# Side-chain swaps in a nanobody modeled against a YopX family protein

The target is a YopX family protein from Streptococcus equi.

Target sequence: MNKEFRVWDSLCKEMNLVEIINYEDSKIYPFCKEGFKRIMHFDEAVLMQLAYYDDNVVIYDKDILRDSNSGKLGVVVYSYKHCVWKVITQTKDELLFDWLDCDVVGNAYENPELLKGIW

Starting nanobody (VHH), numbered sequentially along the chain: EVQLVESGGGLVQPGGSLRLSCAASGYTFSFDTMGWYRQAPGKGREFVAAIFFGGSPVYADSVKGRFTISRDNSKNTVYLQMNSLRAEDTAVYYCAAQNWEYPEDNYWGQGTQVTVSS

Backbone model:
């Protein structure tokens, strides 16, 4: 299991853990303990990188965070322009490191309704 | 320069339908978010519906079950099918798009008028 990523299956609308990312066949093999899970072509998949973890929290790309102090919501994104993890809020973008006193309340793909407060 | 151009507004009777379209020009990449807002005279701008790239649509409670948003990523176009229209749906409807890597670059259309009246 590759814990550096999770993957959204855009066809089946399902979040999966990653076993293998195979660049030779352009496919993502989801982790599956039992039964079967659909092998995704890169065109059908949204890979989300692990942004931060410690003993208390695991944060992936496109996670929705609630700041423990203010209760404000923000969505985790990687800025390729600035080479840094950011949290996009309704009013401004902020650094992920400034948001580590937080709860992970969902993600953009499984909980799109939470994005109303961020738009 | 990126431009969003709305079309499909007009005058319609209560219970009627309209289909709005919004096409992006001057940009070849898909936006993270595309959606619709509306503003009635004397009121603030109100969220209507949005759809995230590869994600499921989200609706304001006031339009759920009556409006349907969809997007065609190959054309950088978002649609709003509005059914069972009511007088309170009368507003200027604005298309919006966002790329979250550049939050200062939120894009808005100039709006299209929807009027629901007998």

All structures and effects on binding described here are computed estimates, and none has been tested by experiment.

Design 1. The swap p.Phe52Tyr adds a hydroxyl to a ring in the binder's CDR2 that rests against target Lys62, Ala108 and Tyr109. Predicted affinity is greatly decreased relative to the starting sequence, which remains the incumbent. The variant has no reliable bound structure. The site may lack room for a longer side chain or a partner for its hydroxyl.

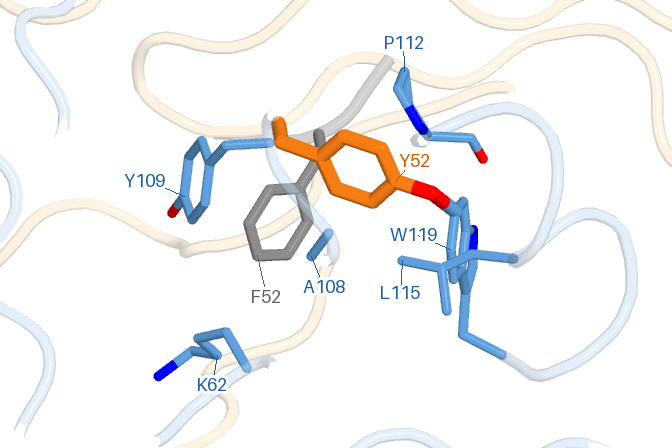
The p.Phe52Tyr swap near target Lys62, Ala108 and Tyr109, with the old side chain in gray, the new one in orange and target residues in blue. The close-ups each come from a single predicted structure, whose polar contacts are dashed; some don't hold up in repeat predictions, and the text doesn't count them.

Design 2. In CDR1, p.Thr33Lys replaces a small residue that touches Trp119, the last residue of the target sequence. Carrying it, the binder is predicted to be impaired in binding, and the incumbent stands. The model cannot place the variant with confidence. A long, charged side chain is plausibly a poor neighbor for the largely nonpolar indole here.

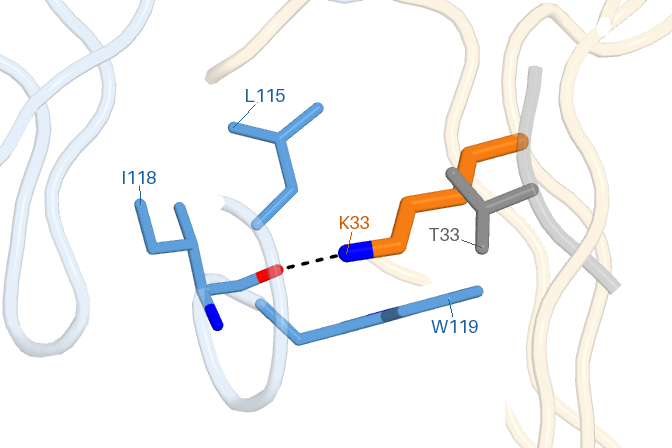
The p.Thr33Lys swap with target Leu115, Ile118 and Trp119.

Design 3. The swaps p.Ala50Arg, p.Gly54Leu and p.Gly55Ser come together in CDR2. Ala50 lies against target Trp119, the Gly54 backbone hydrogen-bonds to target Trp8 and Lys13, and Gly55 grazes target Lys13 and Tyr109. With these in place, predicted binding is much weaker than for the incumbent, and all are discarded. No dependable complex emerges. Each swap enlarges a small residue, so crowding is a reasonable guess, but none can be blamed individually.

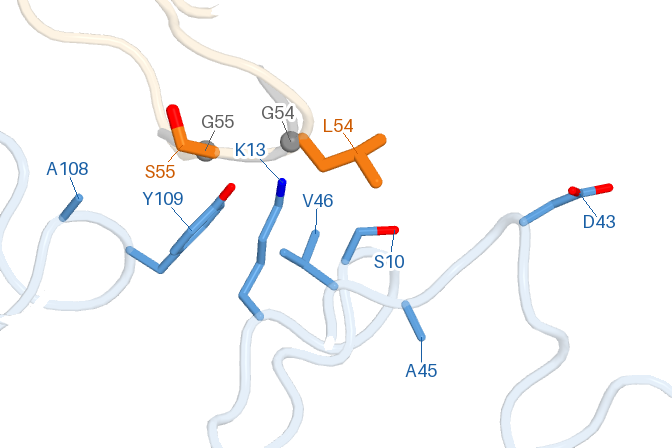
The p.Gly54Leu and p.Gly55Ser swaps amid target Ser10, Lys13, Val46 and Tyr109.

Design 4. This design combines p.Gly54His and p.Tyr59Asp in CDR2 with p.Tyr102Asp in CDR3. The Gly54 backbone bonds to target Trp8 and Lys13, the Tyr59 backbone bonds to target Lys116, and Tyr102 leans on target Lys81. Swap these in and the nanobody ends up a weaker binder by prediction, so the incumbent stays. Its placement is uncertain. Although both aspartates replace residues near target lysines, any attraction appears insufficient to offset the combined cost.

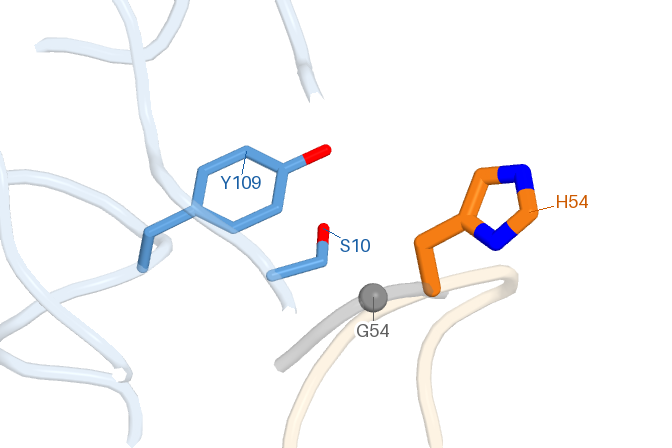
The p.Gly54His swap beside target Ser10 and Tyr109.

Design 5. The swap p.Val58Phe enlarges a CDR2 residue that sits against Pro112, Glu113 and Lys116, on a helical stretch of the target. The variant's affinity is estimated to be close to that of the incumbent, which is retained. The ring reaches target Leu115 and Trp119 and keeps Lys116, but leaves Pro112 and Glu113. Backbone hydrogen bonds from binder Phe53 to target Tyr109 and from binder Gly54 to target Trp8 disappear, so gains and losses may cancel.

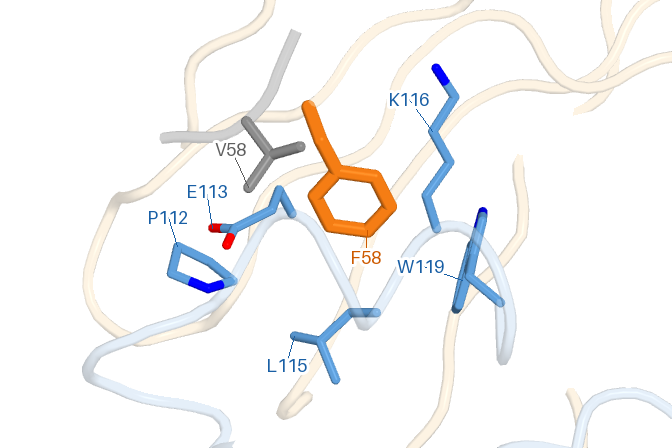
The p.Val58Phe swap with target Pro112, Glu113, Leu115, Lys116 and Trp119.

Design 6. Here p.Phe53Gly in CDR2 accompanies p.Glu101Leu and p.Tyr102His in CDR3. Phe53 hydrogen-bonds through its backbone to target Tyr109, while Glu101 and Tyr102 touch target Tyr80 and Lys81, respectively. Predicted affinity is sharply decreased, leaving the incumbent in place. No trustworthy binding mode is found. A further glycine might loosen CDR2, but that effect cannot be separated from the CDR3 changes.

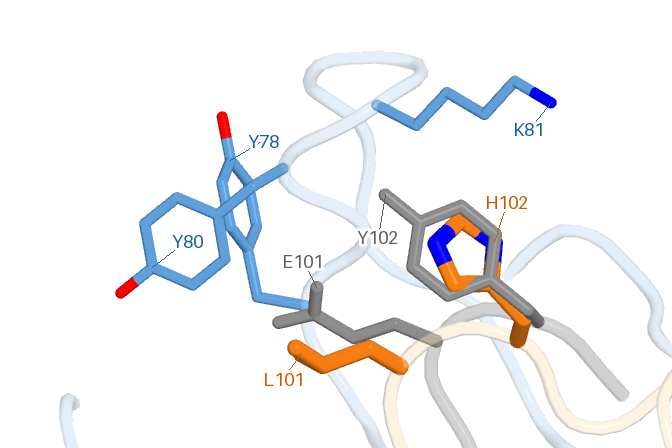
The p.Glu101Leu and p.Tyr102His swaps, laid onto the earlier design's pose, near target Tyr78, Tyr80 and Lys81.

Design 7. The single swap p.Gly54Ile puts a branched side chain where the binder's backbone bonds to target Trp8 and Lys13. Carrying it, the binder is impaired in predicted binding, and the incumbent is kept. The modeled complex is again unreliable. Glycine probably permits a close approach or a backbone turn that larger residues resist, which also fits the designs containing leucine or histidine here.

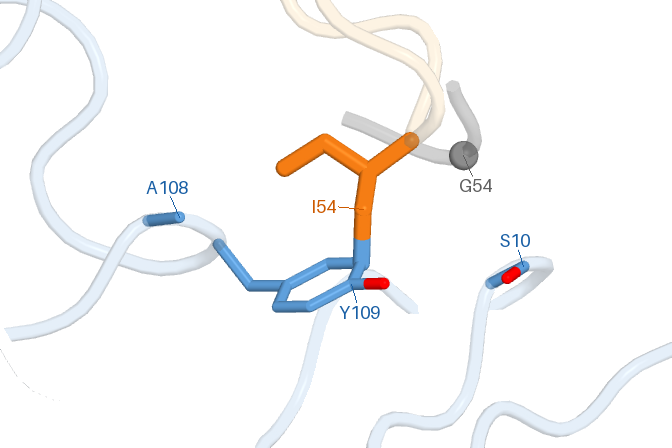
The p.Gly54Ile swap near target Ser10, Ala108 and Tyr109.

Design 8. The swaps p.Phe53Tyr, p.Gly55Tyr and p.Val58Tyr all fall in CDR2. The Phe53 backbone bonds to target Tyr109, Gly55 brushes target Lys13 and Tyr109, and Val58 meets target Pro112, Glu113 and Lys116. With the tyrosines in place, computed binding is far weaker than for the incumbent, and they are dropped. The variant settles into no convincing position. Their combined bulk may be more than this loop can accommodate against the target.

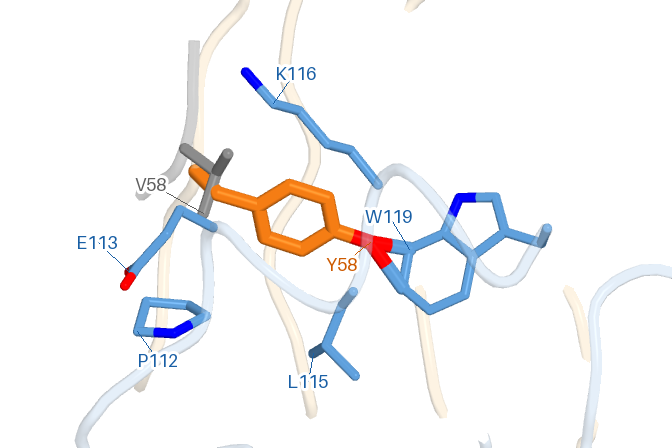
The p.Val58Tyr swap with target Pro112, Glu113, Leu115, Lys116 and Trp119.

Design 9. With p.Phe52Leu, an aliphatic side chain replaces the binder ring that contacts target Lys62, Ala108 and Tyr109. Swap it in and the nanobody ends up a much stronger predicted binder, becoming the new incumbent. Leu52 keeps Ala108 and Tyr109 and gives up Lys62, while the backbone of binder Gly55 gains a hydrogen bond to target Lys13. The smaller hydrophobe probably lets CDR2 seat better, consistent with the poor showing of the larger tyrosine.

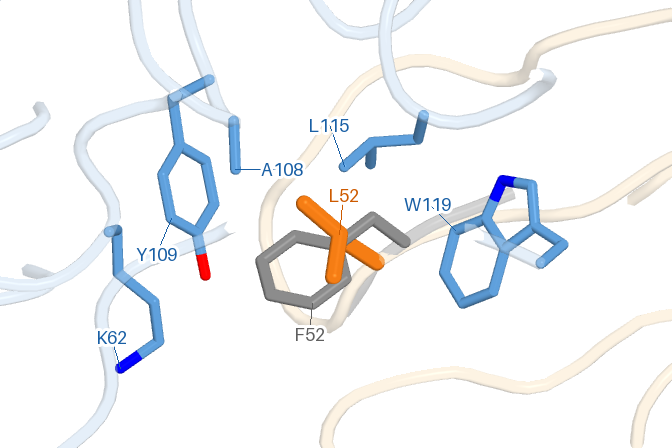
The p.Phe52Leu swap with target Lys62, Ala108, Tyr109 and Leu115.

Design 10. On the Leu52 background, p.Val58Ser places a small polar residue where valine touches target Pro112, Glu113 and Lys116. The variant's affinity is estimated to be far lower than that of the incumbent, which stays. Ser58 retains only the contact with Pro112. In this setting, serine seems to offer nothing in exchange for the lost packing along the helix.

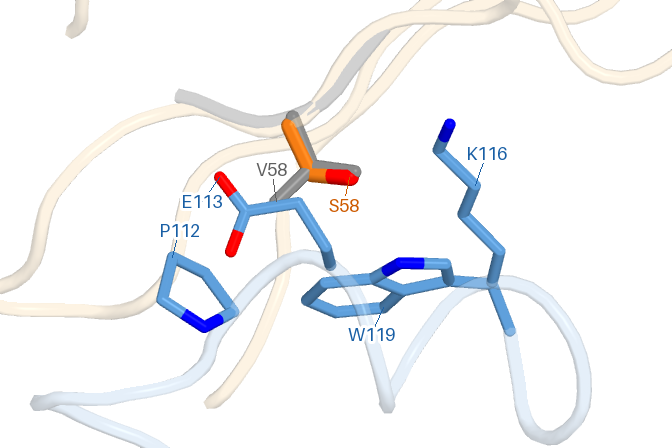
The p.Val58Ser swap beside target Pro112, Glu113 and Lys116.

Design 11. CDR3 receives p.Gln98Tyr, p.Trp100Phe and p.Glu104Asn. Gln98 only skims target Trp119, whereas Trp100 covers target Lys62, Val75, Val77, Ile88 and Ala108. Glu104 touches and hydrogen-bonds to target His82 and forms a salt bridge with Lys86, though it lies near the like-charged Asp93. Predicted affinity is roughly matched to the incumbent, and the swaps are not adopted. Tyr98 gains packing and a hydrogen bond with Trp119, but Phe100 loses Ile88 and Ala108, and Asn104 makes no lasting contact. Binder Glu101 also loses its backbone bond to target Tyr80, and binder Tyr102 leaves target Lys81. The gain at Trp119 may balance these losses.

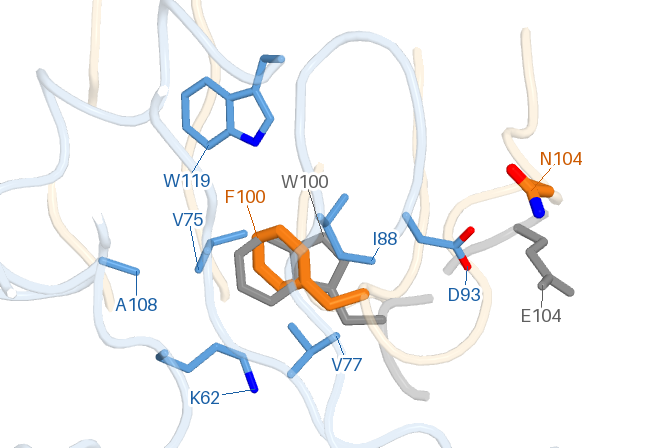
The p.Trp100Phe and p.Glu104Asn swaps with target Lys62, Val75, Val77, Ile88 and Asp93.

Design 12. The swap p.Gly55Pro alters a CDR2 residue whose backbone now hydrogen-bonds to target Lys13. Carrying it, the binder is expected to be impaired in binding, so the incumbent remains. Pro55 rests on target Tyr109 instead, and the binder shifts. Its Phe53 meets target Val75, Val77 and Ile88 but loses the backbone bond to Tyr109, while its Leu52 leaves target Ala108 and Tyr109. Proline's rigid ring probably reshapes the loop at a cost that the new packing does not repay.

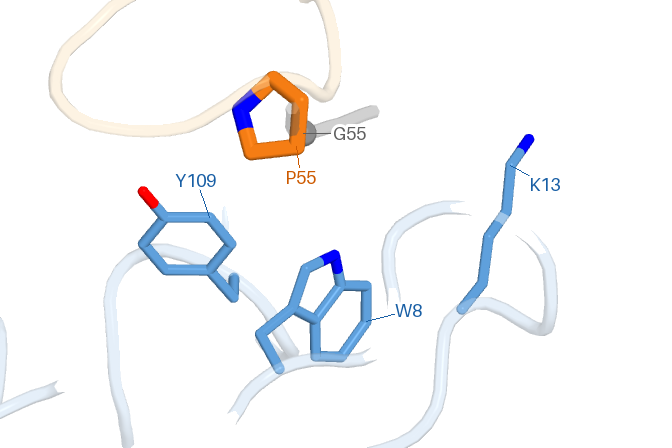
The p.Gly55Pro swap near target Trp8, Lys13 and Tyr109.

Design 13. In CDR1, p.Thr33Ile replaces a threonine that makes only glancing contact with target Trp119 in the incumbent. With it in place, predicted binding is much stronger, and this variant becomes the incumbent. Ile33 lies against Trp119, as do binder Ala96 and Gln98, the latter adding a hydrogen bond, although framework Phe47 loses touch with it. Isoleucine keeps threonine's branching while adding nonpolar surface, which likely cradles the indole in a way that charged lysine cannot.

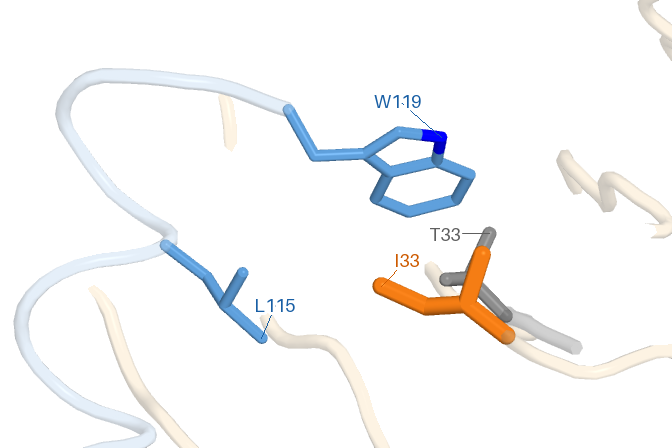
The p.Thr33Ile swap with target Leu115 and Trp119.

Design 14. The swap p.Leu52Ile moves the branch point of a binder side chain that now contacts target Ala108, Tyr109 and Leu115. Swap it in and the nanobody ends up a weaker binder in the model, so the incumbent keeps its leucine. Ile52 holds only Tyr109. Binder Trp100 also parts from target Ala108, and binder Glu104 from target Lys81. Since the two isomers are about equally large and hydrophobic, shape is the likely explanation.

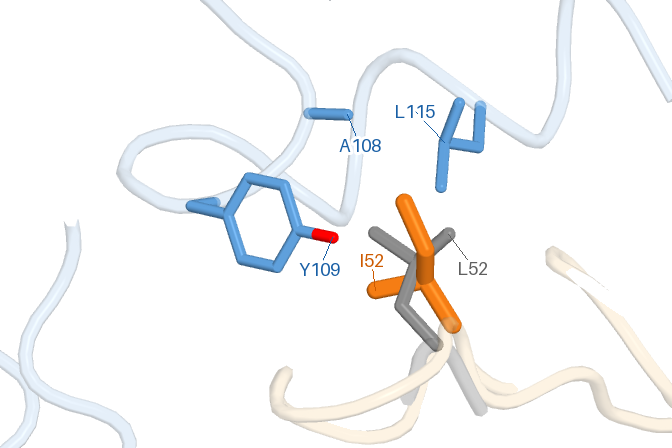
The p.Leu52Ile swap with target Ala108, Tyr109 and Leu115.

Design 15. This design joins p.Val58Ser in CDR2 with p.Glu101Asn and p.Asn106Met in CDR3. Val58 touches target Pro112, Glu113 and Lys116, Glu101 lies against target Tyr80 and shares a backbone hydrogen bond with it, and Asn106 has no stable partner. The variant's affinity is estimated to be higher than that of the incumbent, and all three swaps are carried forward. Ser58 hydrogen-bonds to the Pro112 backbone, while Asn101 keeps the Tyr80 contacts and adds a bond to the backbone of target Tyr78. Met106 and framework Phe47 both meet target Trp119. Binder Lys64 is no longer near the like-charged target Lys116, though binder Tyr102 loses target Lys81. No single swap can be credited. Serine alone fared badly in design 10, so its new bond may depend on the background, or its companions may outweigh its cost.

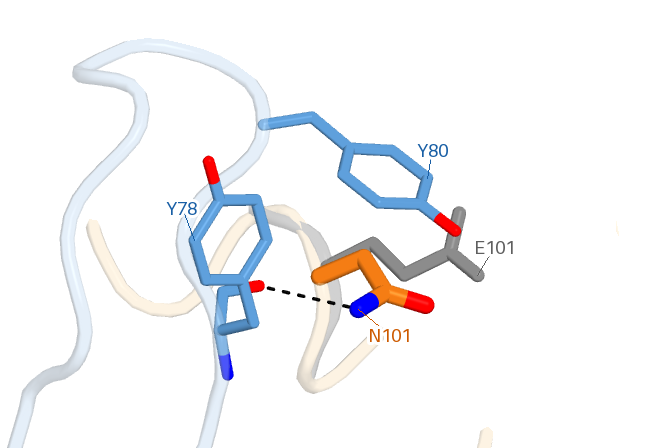
The p.Glu101Asn swap beside target Tyr78 and Tyr80.

Design 16. The swap p.Trp100Glu substitutes an acid for the CDR3 indole that spans target Lys62, Val75, Val77, Ile88 and Ala108. Predicted affinity is greatly decreased relative to the incumbent, which stands. Glu100 finds no persistent contact. Binder Asn101 loses its bond to target Tyr78, Pro103 leaves target Ile88, and Glu104 leaves target Lys81. New contacts, including a salt bridge from binder Asp32 to target Lys62, do not compensate. This mostly nonpolar patch appears to need a broad hydrophobic cover, which phenylalanine partly supplies in design 11.

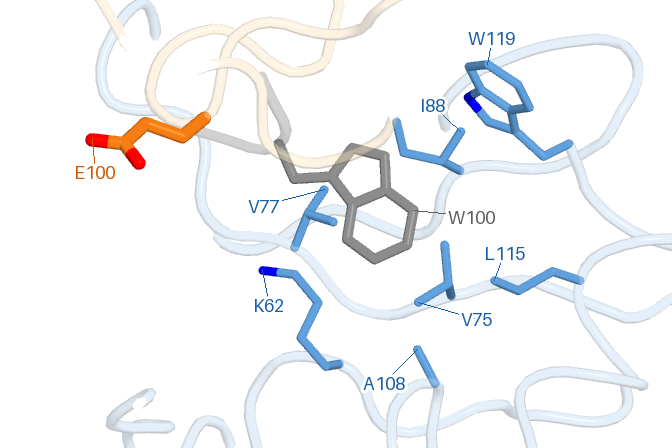
The p.Trp100Glu swap with target Lys62, Val75, Val77, Ile88 and Ala108.

The best overall is design 15, which carries p.Thr33Ile, p.Phe52Leu, p.Val58Ser, p.Glu101Asn and p.Asn106Met. Its interface is modeled with confidence, and it is predicted to bind far better than the starting nanobody.

Final sequence: EVQLVESGGGLVQPGGSLRLSCAASGYTFSFDIMGWYRQAPGKGREFVAAILFGGSPSYADSVKGRFTISRDNSKNTVYLQMNSLRAEDTAVYYCAAQNWNYPEDMYWGQGTQVTVSS

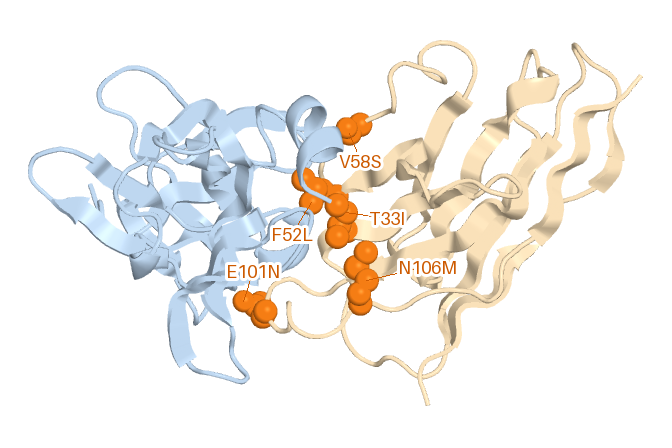
The whole final complex, with the target in pale blue, the binder in pale orange and the side chains that differ from the start as orange spheres.

The predictions favor a binder that surrounds target Trp119 with largely nonpolar side chains. Ile33 has the clearest support, and it is joined by binder Tyr37, Phe47, Ala50, Ala96, Gln98 and Met106, with Tyr37 and Gln98 also providing hydrogen bonds. They favor leucine at binder position 52, against target Ala108, Tyr109 and Leu115, and a large aromatic at position 100, over target Val75, Val77 and Ile88. Glycines at binder positions 54 and 55 appear to preserve the loop whose backbone bonds to target Trp8, Lys13 and Tyr109.

Polar contacts complete the modeled interface, although their individual worth is not isolated. Binder Asn101 bonds to the backbone of target Tyr78 and Tyr80, and binder Glu104 and Asp61 pair with target Lys86 and Lys116, respectively. Position 58 depends on context, with serine favored only as part of the final combination. The predictions argue against lysine at binder position 33, glutamate at 100, aromatic rings or isoleucine at 52, bulk at 54 and proline at 55.